Fitting a nanobody to the loops of an Smr domain

A protein surface made mostly of loops poses an awkward chemical problem. Greasy side chains, charges and exposed backbone lie close together, and a binder must cover the nonpolar parts while repaying the polar ones for the water they lose. Our site was such a surface, on an Smr domain-containing protein from Bacillota. Every structure and outcome described here was computed, and none was measured.

The target sequence was: MGGTGSVKEVNIKADMPTADAAIRRITYNLNNAKMLGTKVLKIIHGYGSSGTGGKIRIEARRYLGEQKRKGFIRDFIPGEDFSIFDAATRGAFQLCDDLRRDPDLDRHNNGITIVIF

The starting nanobody was: QVQLVESGGGLVQAGGSLRLSCAASGRTSSILAMGWFRQAPGKEREFVAAIDGISGRTYYADSVKGRFTISRDNAKNTVYLQMNSLKPEDTAVYYCAAIALIPGDTRGLSSVYWGQGTQVTVSS

A model of the two together, with the target as the first chain:
Amino acid sequence: MGGTGSVKEVNIKADMPTADAAIRRITYNLNNAKMLGTKVLKIIHGYGSSGTGGKIRIEARRYLGEQKRKGFIRDFIPGEDFSIFDAATRGAFQLCDDLRRDPDLDRHNNGITIVIF
Amino acid sequence: QVQLVESGGGLVQAGGSLRLSCAASGRTSSILAMGWFRQAPGKEREFVAAIDGISGRTYYADSVKGRFTISRDNAKNTVYLQMNSLKPEDTAVYYCAAIALIPGDTRGLSSVYWGQGTQVTVSS
Repeated sequence: MGGTGSVKEVNIKADMPTADAAIRRITYNLNNAKMLGTKVLKIIHGYGSSGTGGKIRIEARRYLGEQKRKGFIRDFIPGEDFSIFDAATRGAFQLCDDLRRDPDLDRHNNGITIVIF
Repeated sequence: QVQLVESGGGLVQAGGSLRLSCAASGRTSSILAMGWFRQAPGKEREFVAAIDGISGRTYYADSVKGRFTISRDNAKNTVYLQMNSLKPEDTAVYYCAAIALIPGDTRGLSSVYWGQGTQVTVSS
């Protein structure tokens, strides 16, 4: 259920996809979120706890950087920067108040990235 | 594992100045950042200022920019909030906050620690 102030989550790492497949999942979810008026999307991409990781995270953030440069998204916040000391995080609170109570806030969780539309 | 104690609050006339201190103790080497928030009666707790514990970068809420200055004495594990040109709307309980690594956590996760708060009252 998407609504003003809600954080939507998507797990692009499910079933251990290739990096290319994970990026296609991001593309789908960004388009869907934008069509539905979603303000904030949390992408769960993992950080490579098994020793094979990091590639999905790295490629996802590179792709989001491209989407930001194109203006398709307003910004994104790496999970490790998602904190009360982060300017983008503080700005995002005004768009989606539920972020103030998000369990990943101030946790330095590098397995996620927060997308702001 | 991190404890924060605020001091320096009090009653001051509008236009006056006050300096708050926040002394950190315990596992202070795990602190990543420190900052100040405030809460007036009946209102949500709001961000005031922050300082990154590694880079030393400072950040301010628009409402206090140019009037308040946050600083840190790394040797004493203490942060300060110098509040100048105080206004009645600055009246609040001021809380120190720290973000610190969780002891023993292999994923590098951190947590937020709060002080008890110190009252600042600005009379007109």

Residues are numbered sequentially along each chain, with no antibody numbering scheme. A script chose the replacements and made them on the template, meaning the best design up to that point. The starting nanobody, our first template, had no reliable pose on the target.

We began with G35L+Y59V+G108S, one replacement in each of the binder's three recognition loops, CDR1, CDR2 and CDR3. None of the old residues had a contact we could trust. The takeaway was that predicted binding deteriorated. The variant also lacked a dependable pose, so contacts offered no explanation, and the template stayed.

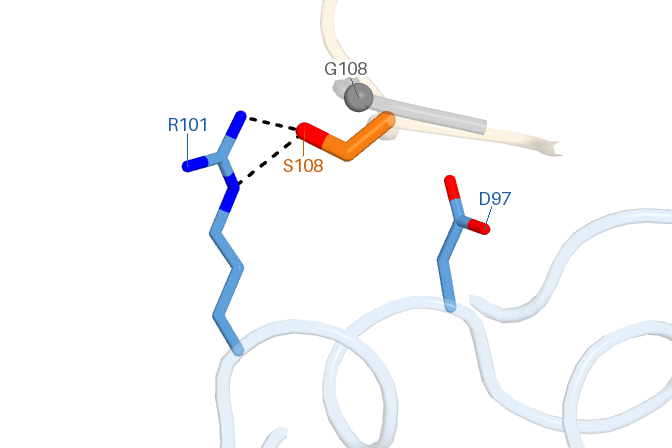
G108S near target Asp97 and Arg101, with the old binder laid onto the new pose and, as in all close-ups, the old side chain gray, the new one orange and target residues blue. Only one of the repeated predictions is pictured each time, with dashes for its possible hydrogen bonds; only those that persist from model to model count as bonds in the text.

Trial 2 was V112Y, in CDR3, where the valine had no established partner. For this variant, the predicted affinity held steady. The larger, aromatic side chain left the placement uncertain, and we kept valine.

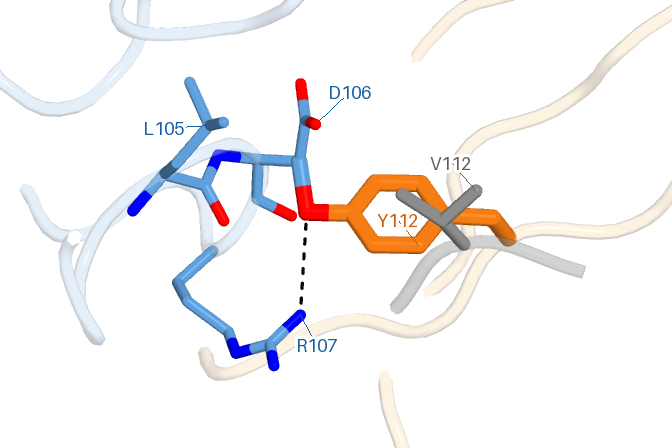
V112Y with target Leu105, Asp106 and Arg107.

Trial 3, G35R, returned to the CDR1 glycine, still without known contacts. Edited this way, the binder was expected to bind less strongly. Again no convincing pose emerged. Both variants that enlarged this glycine had fared worse, perhaps for lack of room, and it was retained.

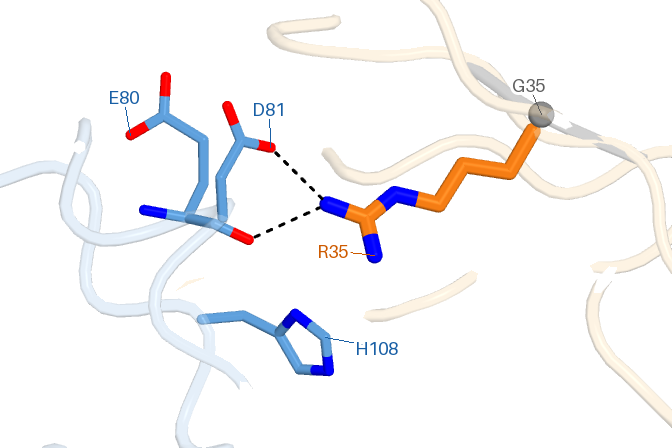
G35R near target Glu80, Asp81 and His108, with the old binder laid onto the new pose.

Trial 4 was A33K, at a CDR1 alanine that likewise had no defined partner. The computed verdict was strongly beneficial. The nanobody now took up a credible pose, with its Lys33 lying against target Phe85. Lysine offers a long hydrocarbon stem and a positive tip, both of which can suit an aromatic ring, so it probably supplied a contact beyond alanine's reach. This became the template.

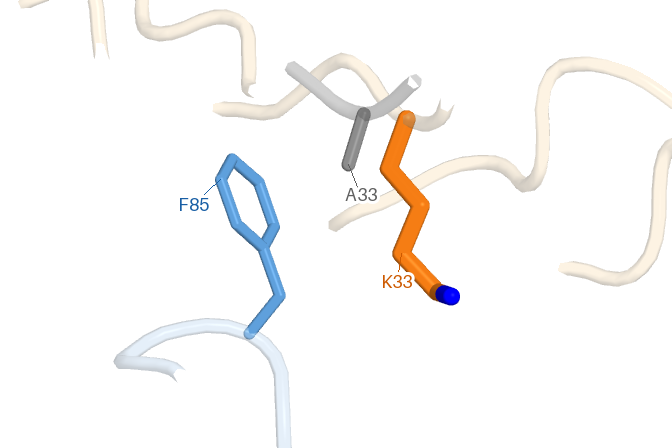
A33K with target Phe85.

In trial 5, A50H replaced a CDR2 alanine that rested on the same target Phe85. The upshot was little change in modelled binding. Histidine kept the contact, and binder Phe47 now met the ring too. Apparently there was room for more bulk here but no reward for it, and alanine stayed.

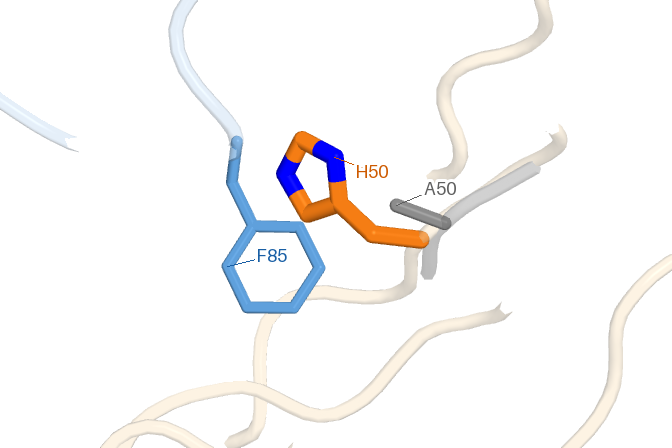
A50H with target Phe85.

Trial 6 combined K33A+R57G+S111Y. Binder Lys33 had been against target Phe85, Arg57 in CDR2 had no lasting contact, and Ser111 in CDR3 hydrogen-bonded to target Arg107. For this variant, the predicted affinity declined sharply. The reliable pose vanished, and the template stood. Removing the lysine was a natural suspect, but losing the serine's hydrogen bond or adding tyrosine's bulk could also have mattered.

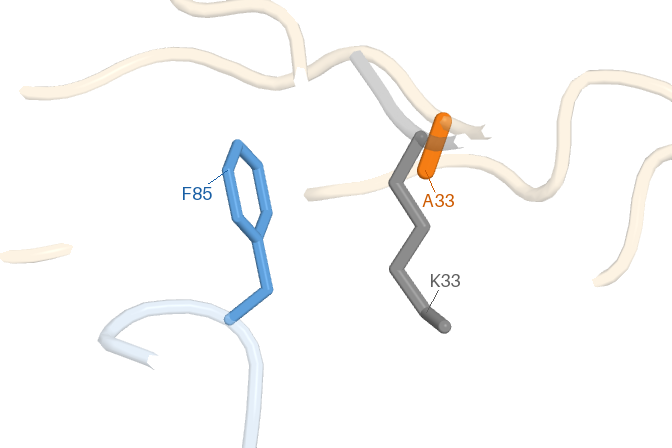
K33A with target Phe85, the variant laid onto the earlier design's pose.

Trial 7, K33S, changed only the lysine beside target Phe85. With this replacement, the binder was expected to bind far less strongly. The pose was lost again, this time through position 33 alone. Neither alanine nor polar serine had substituted for lysine, suggesting that length, charge or both were needed. Lys33 remained.

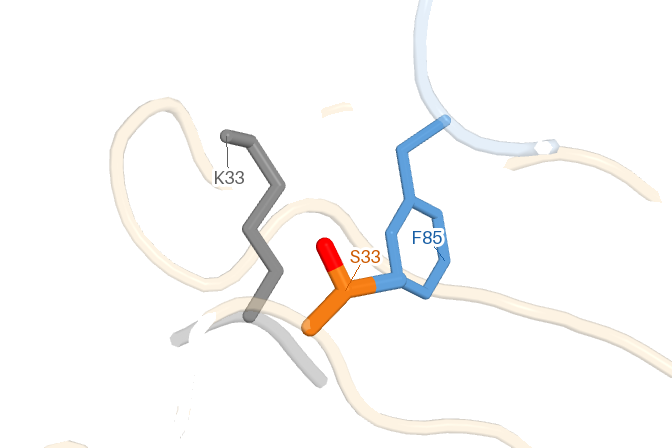
K33S with target Phe85.

Next door, trial 8 made L32I, where the leucine only grazed target His108. The computed verdict was inconsequential. Isoleucine had no persistent contact, so the original touch had probably contributed little. We continued with leucine.

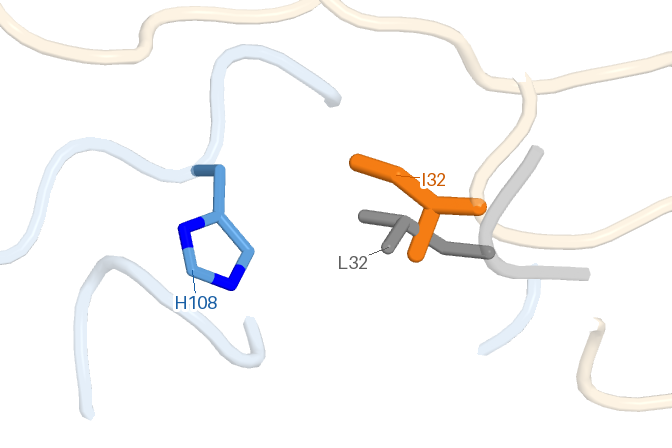
L32I with target His108.

Trial 9 was I99L, at a CDR3 isoleucine nestled against target Phe85 and Asp106. The takeaway was that predicted binding improved. Leucine had the same partners, so contacts alone did not explain the gain. It branches one carbon farther from the backbone, which may have let it fit the ring more comfortably. Leu99 entered the template.

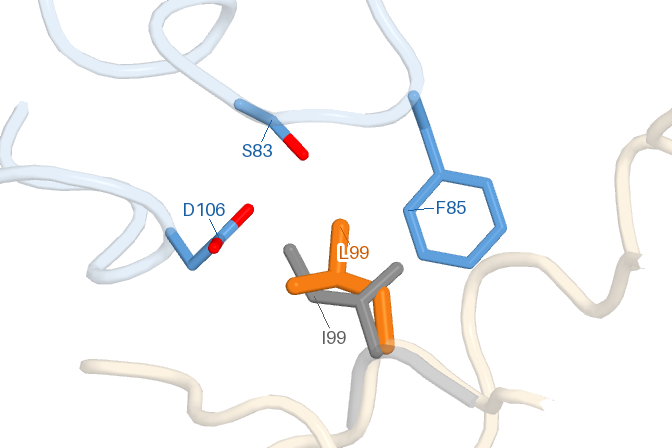
I99L with target Ser83, Phe85 and Asp106.

Trial 10, R107Q, replaced the binder's own Arg107, a CDR3 residue hydrogen-bonded to target Tyr47. For this variant, the modelled affinity held steady. Glutamine leaned against the tyrosine instead of bonding to it, apparently an even trade. The template kept arginine.

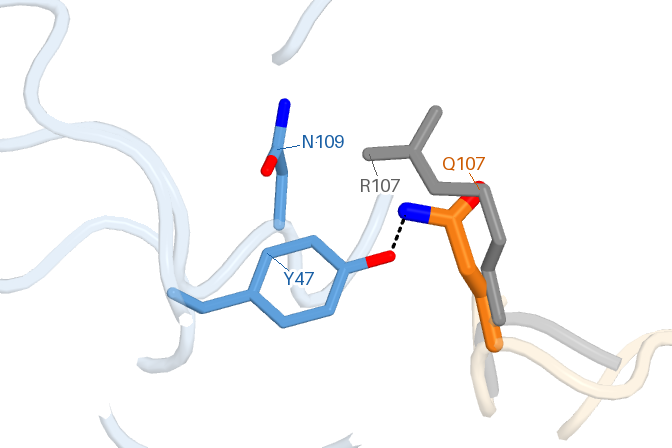
R107Q with target Tyr47 and Asn109.

Trial 11 brought together M34F+L99H+L109Q. Binder Met34, in CDR1, brushed target Phe85; Leu99 lay against target Phe85 and Asp106; and Leu109, in CDR3, covered target Arg107 and Asn109. So edited, the binder was expected to bind less strongly. Phe34 still only skimmed the ring, while His99 kept leucine's partners and added a hydrogen bond to the Asp106 backbone. Binder Val112 also reached Phe85, but Gln109 retained just a faint touch on target Arg107. Lost packing at 109 or partial burial of polar histidine might have outweighed the additions, though we could not separate the replacements. None was kept.

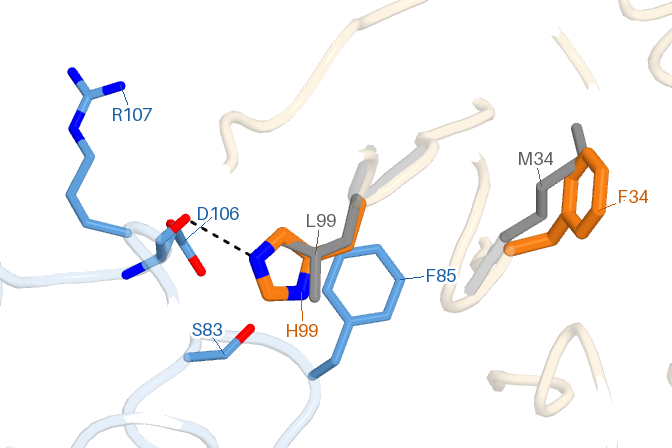
L99H and M34F with target Ser83, Phe85, Asp106 and Arg107.

Trial 12 was R107Q+S110T+V112L, all in CDR3. Binder Arg107 had its bond to target Tyr47, Ser110 was hydrogen-bonded along the target stretch from Asp106 to His108, and Val112 sat against target Ile84 and Asp106. The computed verdict was beneficial, and all three joined the template.

Binder Gln107 now rested on Tyr47 and hydrogen-bonded to target Asn109 and Asn110. Thr110 bonded to the backbone of target Asp106, Arg107 and His108, preserved the backbone-to-backbone bond with Arg107, and added packing against His108. Leu112 kept valine's partners. Threonine retains serine's hydroxyl while adding a methyl group, and leucine reaches farther than valine, so the fit plausibly became snugger. Since R107Q alone had been neutral, the gain probably required at least one of its companions, but we could not say which.

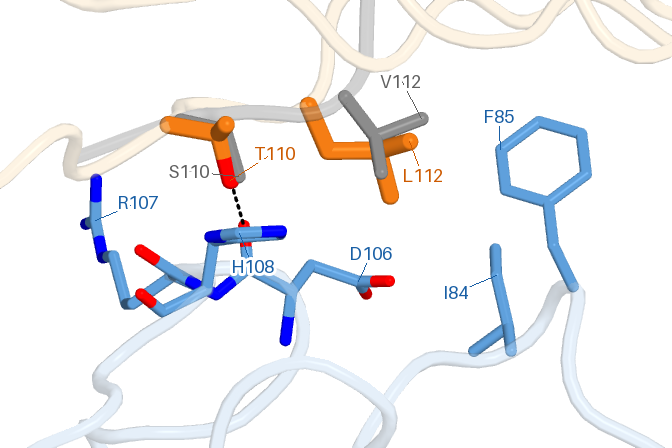
S110T and V112L with target Ile84, Phe85, Asp106, Arg107 and His108.

Trial 13, L32N, revisited the CDR1 leucine at the edge of target His108. The upshot was that predicted binding held steady. Asparagine touched just as lightly, and binder Thr110 lost its bond to the His108 backbone at no evident cost. Position 32 seemed too peripheral for polarity to matter, and leucine stayed.

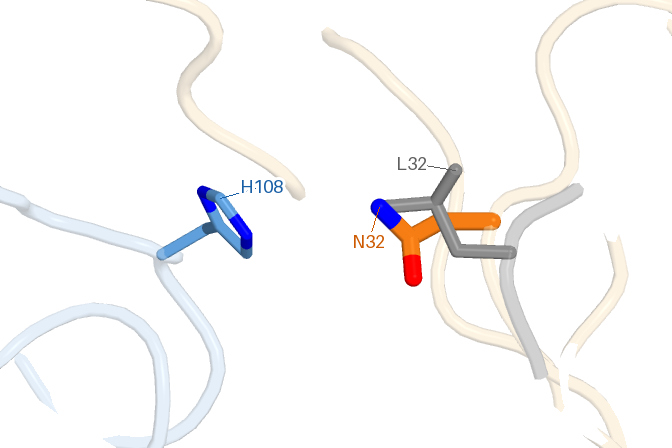
L32N with target His108.

Trial 14 was T58L, at a CDR2 threonine with no regular target partner. For this variant, the computed affinity was essentially unchanged. Leucine found no partner either, presumably because the position lay outside the interface. The template was left as it was.

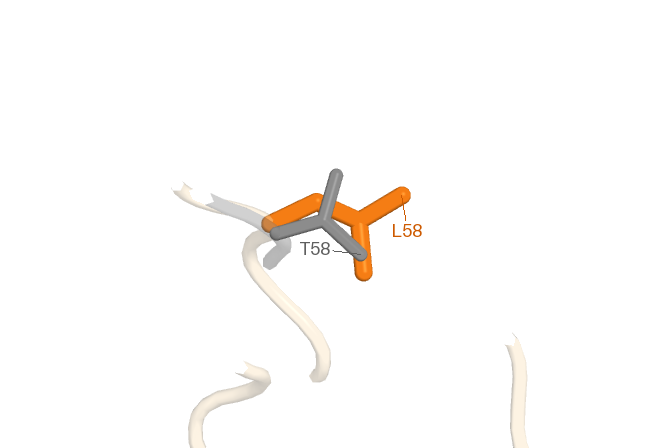
T58L, with no target residue close enough to be drawn.

Trial 15 made Q107E, where the binder's glutamine rested on target Tyr47 and bonded to target Asn109 and Asn110. With this replacement, the binder was expected to bind less strongly. Glutamate stayed against the tyrosine and gained a hydrogen bond to it, but lost both asparagines. Its carboxylate cannot donate hydrogen bonds, as arginine and glutamine can, and its negative charge may have been costly to shield from water. We kept glutamine.

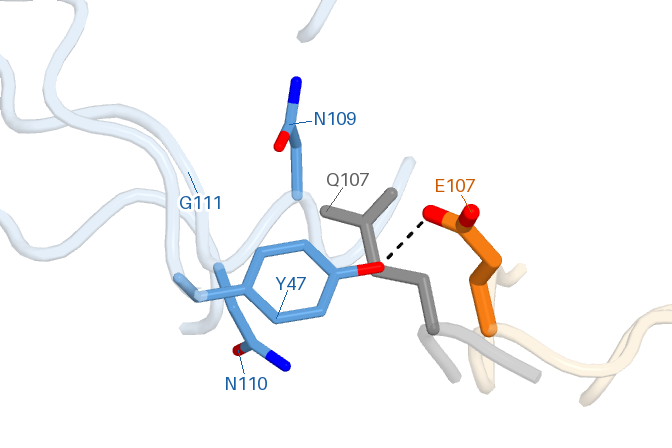
Q107E with target Tyr47, Asn109, Asn110 and Gly111.

Trial 16 was L112Y, replacing the binder leucine that lay against target Ile84 and Asp106. The computed verdict was severely detrimental. No trustworthy pose survived, and leucine stayed. A rigid phenol ring was probably too bulky for a spot that accepted valine and leucine. Tyrosine had looked harmless here in trial 2, but that template had no settled interface to disrupt.

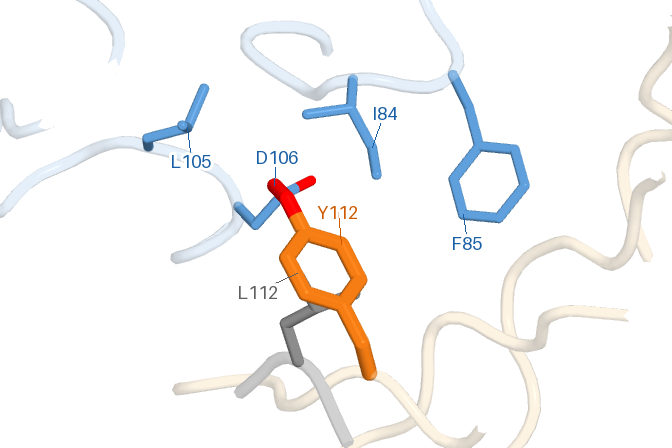
L112Y with target Ile84, Phe85, Leu105 and Asp106.

The best design overall was therefore the one from trial 12, carrying A33K+I99L+R107Q+S110T+V112L. It had a confidently modelled interface and was predicted to bind far better than the start.

Its sequence was: QVQLVESGGGLVQAGGSLRLSCAASGRTSSILKMGWFRQAPGKEREFVAAIDGISGRTYYADSVKGRFTISRDNAKNTVYLQMNSLKPEDTAVYYCAALALIPGDTQGLTSLYWGQGTQVTVSS

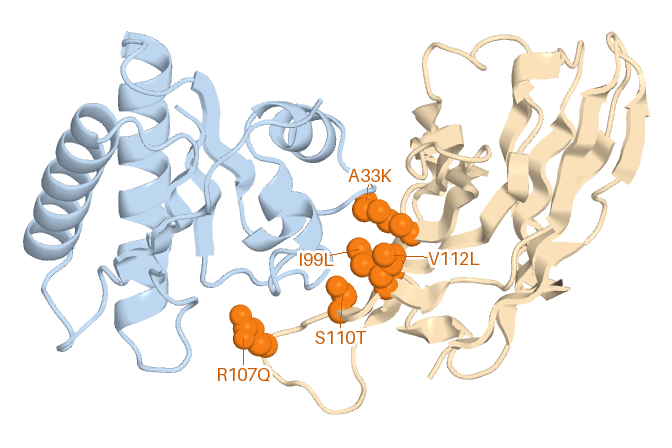
The whole final complex, with the target pale blue, the binder pale orange and the side chains that differ from the start as orange spheres.

So what did this target want? The predictions favored, above all, a binder that enclosed target Ile84 and Phe85. Binder Lys33, Ala50 and Leu99 met the phenylalanine, Leu112 and framework Trp114 met the isoleucine, and framework Phe37 touched both, while framework Phe47 lay against Arg90 in a target helix. The preferred side chains were long, positive lysine at 33, leucine over isoleucine at 99, and a medium-sized aliphatic at 112.

Along the target loop from Asp106 to Asn110, the predictions favored neutral hydrogen-bonding groups from CDR3, with binder Gln107, Thr110 and Ser111 accompanied by nonpolar Leu109, although the last three were never varied alone. Binder positions 32 and 58 offered little with the residues tried. The computed results argued against a short side chain at binder position 33, a negative charge at 107, tyrosine at 112 and, more tentatively, a large residue in place of Gly35.